# Reading a nanobody interface, variant by variant

Our target is a U2A'/phosphoprotein 32 family A C-terminal domain-containing protein from Mollusca.

Target sequence: MALTEAKSGARARWSLAYSNLAGPPVELTRKYGNIIEELDMSNNRVSDLRFLADFPKLNTLVVDHNAIHSHVKIPYMPGLHTIWLNHNSVKNLGIFLETLSKNCPNLRYLSLMNNEAAPSYFNGGTLQQYTEFRYLVISSLSKLEYLDFQPVTQQERREAEKAYSIKVKKKTSKGSIKKSSTENLS

Starting nanobody, numbered sequentially along the chain: QVQLQESGGGLVQPGGSLRLSCAASGFTSYYVVMYWVRQAPGEGREWVSVILLSGGTTYYADSVKGRFTIARDNVKNTLYLLMDSLKSDDTAVYYCAALEFDSPRGKAYQHWGQGTQVTVSS

Predicted structure:
Amino acid sequence: MALTEAKSGARARWSLAYSNLAGPPVELTRKYGNIIEELDMSNNRVSDLRFLADFPKLNTLVVDHNAIHSHVKIPYMPGLHTIWLNHNSVKNLGIFLETLSKNCPNLRYLSLMNNEAAPSYFNGGTLQQYTEFRYLVISSLSKLEYLDFQPVTQQERREAEKAYSIKVKKKTSKGSIKKSSTENLS
Amino acid sequence: QVQLQESGGGLVQPGGSLRLSCAASGFTSYYVVMYWVRQAPGEGREWVSVILLSGGTTYYADSVKGRFTIARDNVKNTLYLLMDSLKSDDTAVYYCAALEFDSPRGKAYQHWGQGTQVTVSS
């Protein structure tokens, strides 16, 4: 029996890939926006994500091969758990992650391969650059479980916390730095 | 039940070629990402290559770029890894893996095959 016998499942997932679109068609949004849970807009001309506000049940967004930039606006989407953003134009990772952490607070799965701001383990970044990239993303997205289809381990979270909470003198315990400025005069 | 079964491993001389296959079945979710991971003796797992379902977008670790090719036959639901110009460093157990996204629950499920041994030695 076809999946369309489930009806809601068939209408809950839509692919508009390779359609030269800047956003989902108005008629699709009006008819199905309230029930769509998965939207694939890969290989289009999307640069604006404000249309996501019309998809209150959306949990999965695929926008690979589009024109999404670092300053993209994203509405508040607490139900969005998965975003694939491979092959876009994100150049400033910090600005982009600030937007994601505020507007997609429950994001669990993210992929950013082939964006300028994201040297990926698969696409020519050094292992060190990729590790630093992972730590920054992990520290910014507290619920992230997978990045670039690789698991976020507890050890990675501990290392990311050390990397982004250790700006204090990196010497002994926190109390030692305050010891006295006399030691620093030598 | 999701099942991933690898085949095609074996012993090969340096410079040789192998084709790994992974027969997949039992997915119930709409989005599935498939990929290859390898583990050399005494080492951690290394991600080798990923293929995304829609559009056929592929990714490769730098250590294998230009030598390995990932492909998927959507009709047979079979994942391939074509390995050329093999080196001793490529000796490892190669695992087929999948990440299945369950949109209604907001979860993903990781599936692993049993692995197939590739040995490159003179």

Every structure and binding outcome we discuss comes from computation, and none has been measured.

## 1. V to I at position 33

We begin in the binder's CDR1, replacing V with I at position 33. The starting design has no reliably modelled placement on the target, so we cannot say what V33 touches.

The variant ranks lower, and the start remains the current lead. Isoleucine adds just one carbon, but with this complex also uncertain, no contact explains the drop.

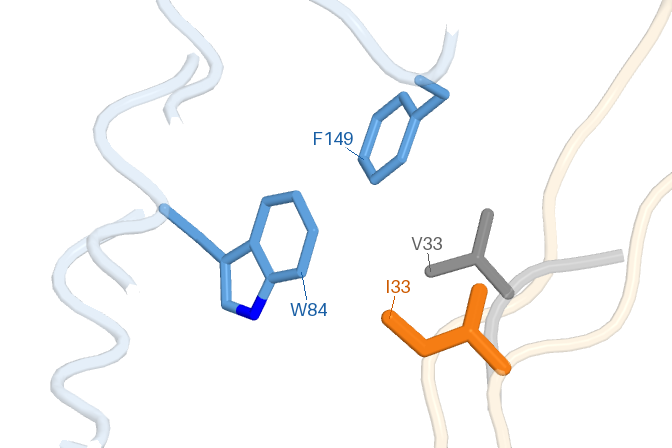
V to I at position 33, with the old side chain gray, the new one orange and target residues W84 and F149 blue. Throughout, dashed lines are the polar contacts of just the one model drawn; the text goes by what most predictions agree on, which may be fewer bonds.

## 2. S to T at position 103

In CDR3, S to T at position 103 keeps a hydroxyl and adds a methyl group. The serine's partners are unknown at this stage.

The replacement is predicted to be neutral, so we keep S103. The binder's placement is still unresolved.

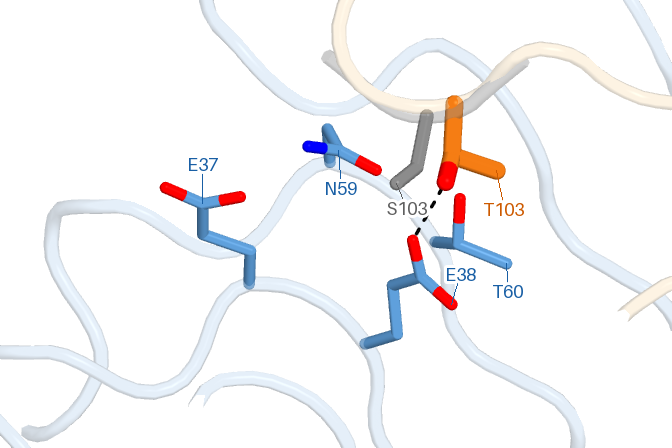
S to T at position 103, beside target E37, E38, N59 and T60.

## 3. Y to R at position 30, A to P at position 108

Now take two replacements together: Y to R at position 30 in CDR1, and A to P at position 108 in CDR3. Neither original residue has contacts we can trust.

Computed binding goes down, and neither is kept. The added charge or the stiffer backbone could be responsible, but the variant cannot separate them and offers no dependable structure.

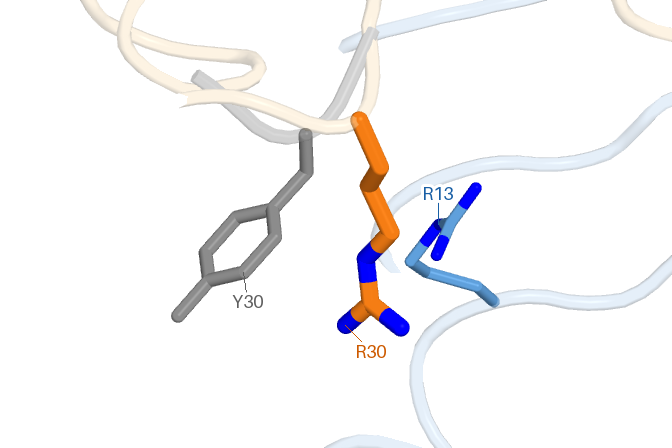
Y to R at position 30 near target R13, with the old binder superimposed on the new pose.

## 4. F to P at position 101, S to L at position 103

This pair lies within CDR3: F to P at position 101 and S to L at position 103, again without known partners.

The pair is predicted to be deleterious, leaving the start as the current lead. The loop gives up an aromatic ring and a hydroxyl, but the docking is too uncertain to show whether either loss matters.

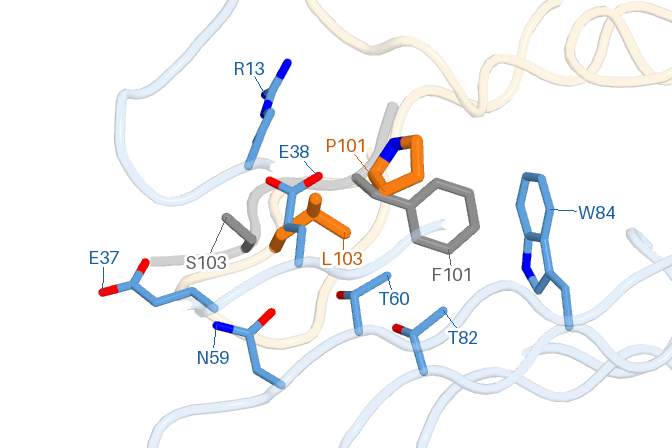
F to P at position 101 and S to L at position 103, with target residues including E38, T60, T82 and W84.

## 5. S to N at position 54

Turn to CDR2, where S to N at position 54 trades a hydroxyl, its contacts undefined, for a longer amide.

Computed binding goes up sharply, and this variant becomes the current lead. We now have a credible complex, in which N54 only brushes target D40 and W84. An amide may suit the neighborhood of that aspartate, though such light contact does not explain so large a gain.

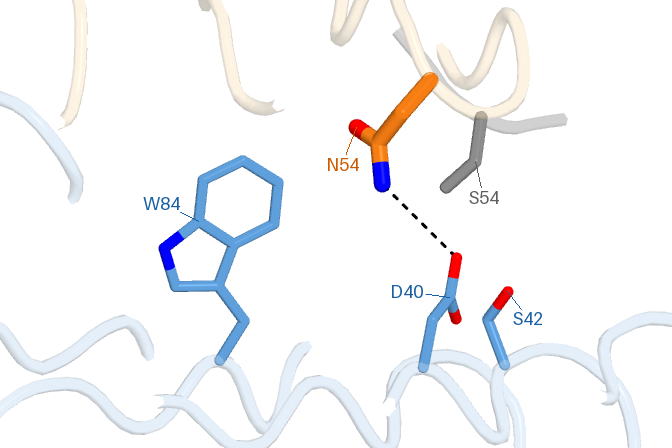
S to N at position 54, beside target D40, S42 and W84.

## 6. Q to Y at position 110

Carrying N54 forward, we try Q to Y at position 110 in CDR3. The glutamine hydrogen-bonds to target Y146.

The variant ranks far lower and is set aside. The binder no longer has a settled placement. Perhaps a rigid, bulky ring cannot fit where the flexible amide does.

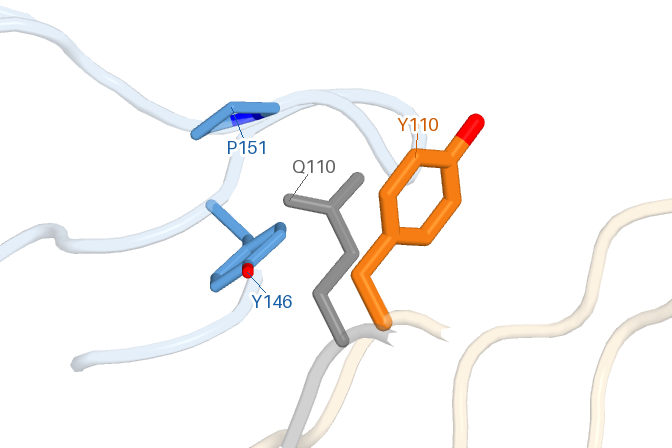
Q to Y at position 110, with target Y146 and P151.

## 7. Y to E at position 31

In CDR1, binder Y31 lies against the target's strands, touching E38, T60, V62 and W84. What happens with Y to E at position 31?

Computed binding goes down steeply, and the complex becomes uncertain. Glutamate probably covers target V62 and W84 poorly, while bringing a negative charge toward the acidic E38.

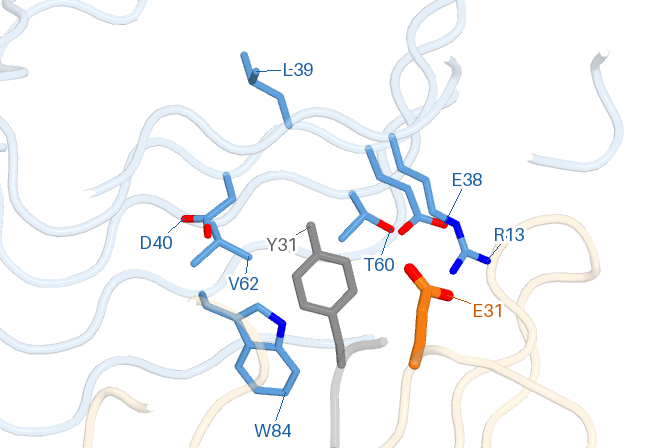
Y to E at position 31, among target residues including E38, T60, V62 and W84.

## 8. Y to R at position 31

Consider the opposite charge, Y to R at position 31. We replace the same ring, resting on target E38, T60, V62 and W84.

This too is predicted to be strongly deleterious, with no trustworthy arrangement of the chains. Since both charges fare badly, the likely requirement is tyrosine's broad aromatic face. Y31 stays.

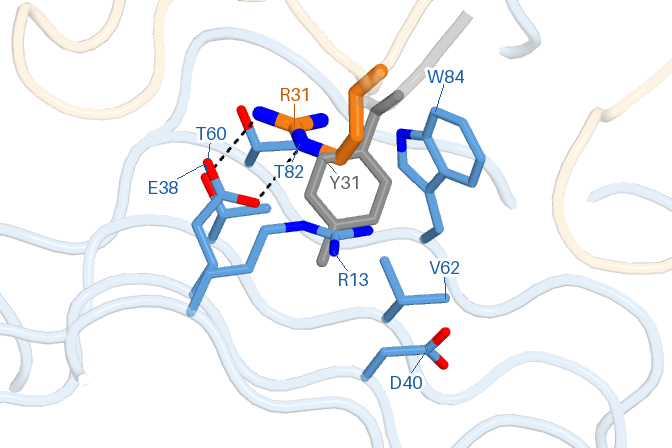
Y to R at position 31, with target residues including R13, E38, V62 and W84.

## 9. L to S at position 52

Back in CDR2, binder L52 sits against target W84 and F149. The replacement is L to S at position 52.

The variant ranks far below the current lead and cannot be placed with confidence. Serine is presumably too short and polar to cover two aromatic side chains as leucine does.

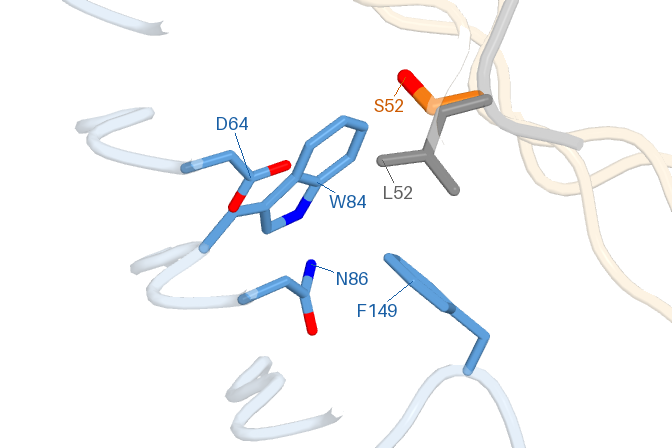
L to S at position 52, near target D64, W84, N86 and F149.

## 10. S to N at position 103

We revisit CDR3 with S to N at position 103. In the current lead, S103 touches target E38, hydrogen-bonds to T60, and makes backbone hydrogen bonds to N59 and H81.

Computed binding goes down, so serine stays. N103 retains the contact with target E38 and the bonds to T60 and H81, but loses the bond to N59. Distant contacts shift too: binder W47 meets target Y121 while binder A61 leaves it. The amide may nudge the binder into a poorer fit. Threonine's earlier neutrality is compatible with a preference for a small hydroxyl residue.

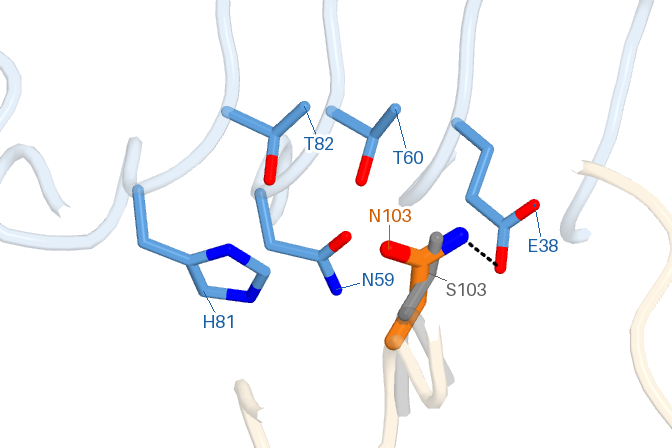
S to N at position 103, with target E38, N59, T60, H81 and T82.

## 11. Y to R at position 35, N to L at position 54

Here we combine Y to R at position 35 in CDR1 with N to L at position 54 in CDR2. Binder Y35 leans on target F149 and hydrogen-bonds to its backbone, while N54 grazes target D40 and W84.

Together they are predicted to be highly deleterious, and both are dropped. No reliable complex remains. Putting charge beside a phenylalanine, or a hydrocarbon beside an aspartate, could each be costly, but we cannot apportion the loss.

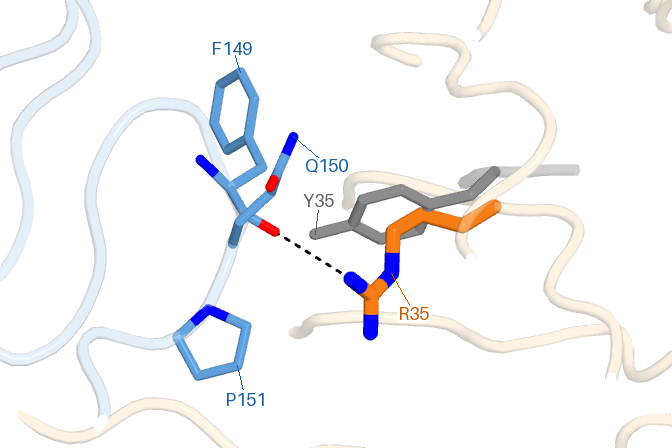
Y to R at position 35, beside target F149, Q150 and P151.

## 12. P to S at position 104

Next comes P to S at position 104. This CDR3 proline makes only glancing contact with target E38 and N59.

Computed binding goes down a long way, and proline stays. S104 finds no lasting partner, and hydrogen bonds disappear on either side of it, from binder S103 to target T60 and from binder G106 to target Y109. New contacts by binder Y31 and W47 apparently do not compensate. Proline's constrained backbone probably holds the loop in shape for its neighbors.

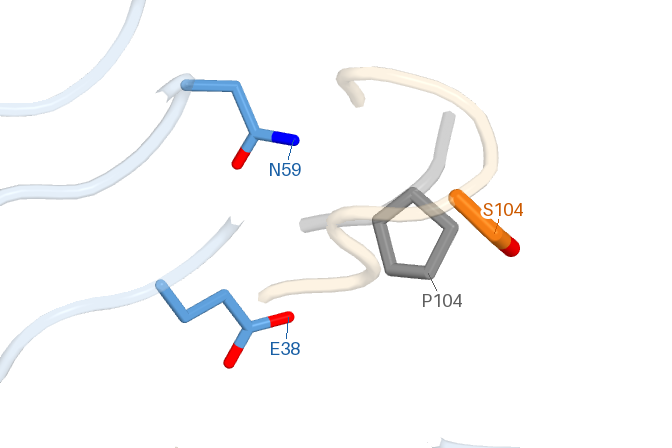
P to S at position 104, near target E38 and N59.

## 13. G to V at position 55, T to S at position 57

Two CDR2 replacements arrive together: G to V at position 55 and T to S at position 57. The glycine just reaches target Y18, and the threonine skims target H65 and H87.

The variant ranks far higher and becomes the current lead, with both replacements joining N54. V55 nestles against target S42 and W84, S57 hydrogen-bonds to target H65, and binder A108 gains contact with target Y146. Valine may fill vacant space while serine orients its hydroxyl more freely, but neither can take the credit alone.

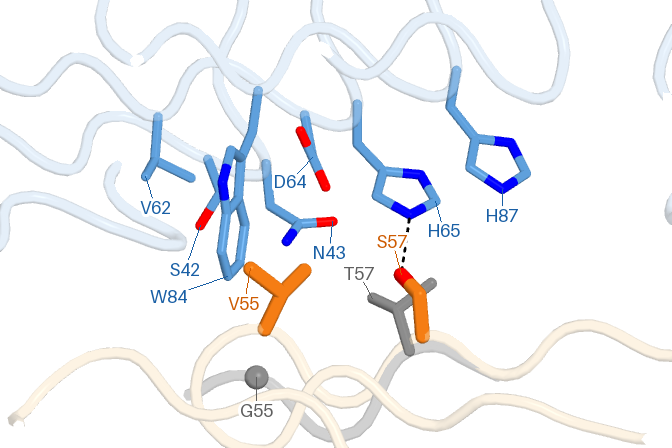
G to V at position 55 and T to S at position 57, with target residues including S42, H65, W84 and H87.

## 14. Y to R at position 31, Q to M at position 110

On this background we pair Y to R at position 31 with Q to M at position 110. Binder Y31 still covers target E38, T60, V62 and W84, while Q110 now only lightly meets target Y146.

The combination ranks much lower, and the current lead stands. Yet R31 forms a salt bridge with target E38 and contacts V62 and W84, and M110 rests on target Y146. The cost may lie partly in CDR2, where V55 leaves target S42 and W84 and S57 loses its bond to target H65. Arginine's earlier result makes it a suspect, although methionine is not tested alone. Notice that a new salt bridge does not guarantee better predicted binding.

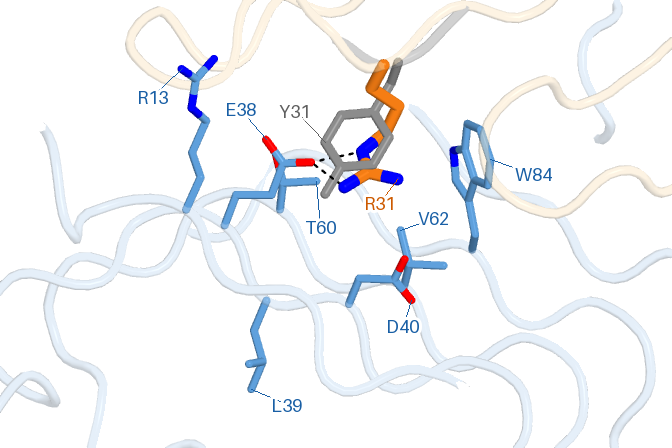
Y to R at position 31, among target residues including E38, D40, V62 and W84.

## 15. L to F at position 52

Now consider L to F at position 52, replacing the CDR2 leucine that contacts target W84 and F149.

The replacement is predicted to be beneficial, and we keep it. F52 retains both partners and also reaches target M113. Elsewhere, binder N54 gains a hydrogen bond to target D40, and framework W47 gains a backbone bond to target Y121 and contact with F149. In exchange, binder Y35 and S57 lose their hydrogen bonds, and V55 leaves target W84. The larger ring probably fills this hydrophobic patch more completely, which also fits serine's poor showing.

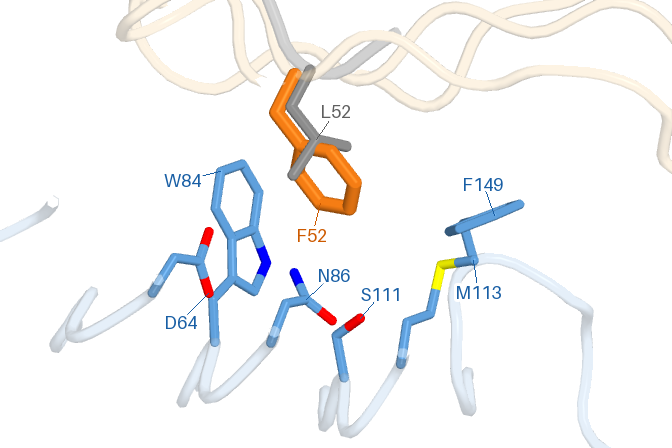
L to F at position 52, with target residues including W84, M113 and F149.

## What the predictions favor

The best design overall ranks far above the start and differs from it by F52, N54, V55 and S57, all in CDR2.

Its sequence is: QVQLQESGGGLVQPGGSLRLSCAASGFTSYYVVMYWVRQAPGEGREWVSVIFLNVGSTYYADSVKGRFTIARDNVKNTLYLLMDSLKSDDTAVYYCAALEFDSPRGKAYQHWGQGTQVTVSS

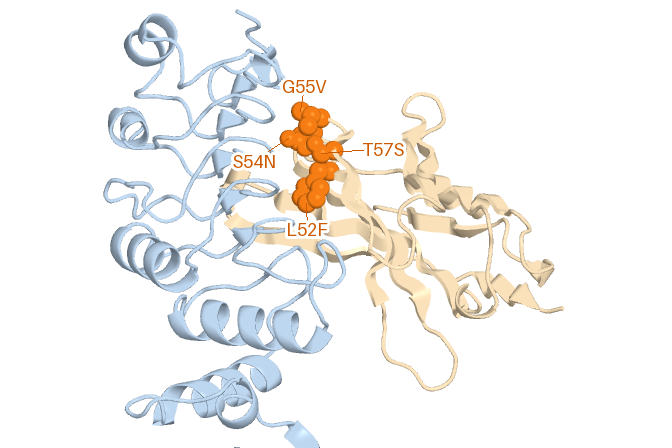
The whole final complex, with the target pale blue, the binder pale orange and side chains that differ from the start as orange spheres.

So what does this target want? The predictions favor aromatic and hydrophobic cover over target W84 and F149. Binder Y31 and F52 have the clearest support, with V33, Y35 and F101 sharing that surface. Binder W47, Y59, A61 and D62 extend the interface around target Y121 and F122, though no variant tests them.

Around that core, the favored binder has an amide at 54, hydrogen-bonding to target D40 and S42, and the pairing of valine at 55 with serine at 57. Its CDR3 keeps a small hydroxyl residue at 103, proline at 104 and glutamine at 110.

The predictions argue against either charge at binder position 31, a small polar residue at 52, asparagine at 103 and tyrosine at 110. They also warn against loosening the loop at 104, however little that proline touches the target.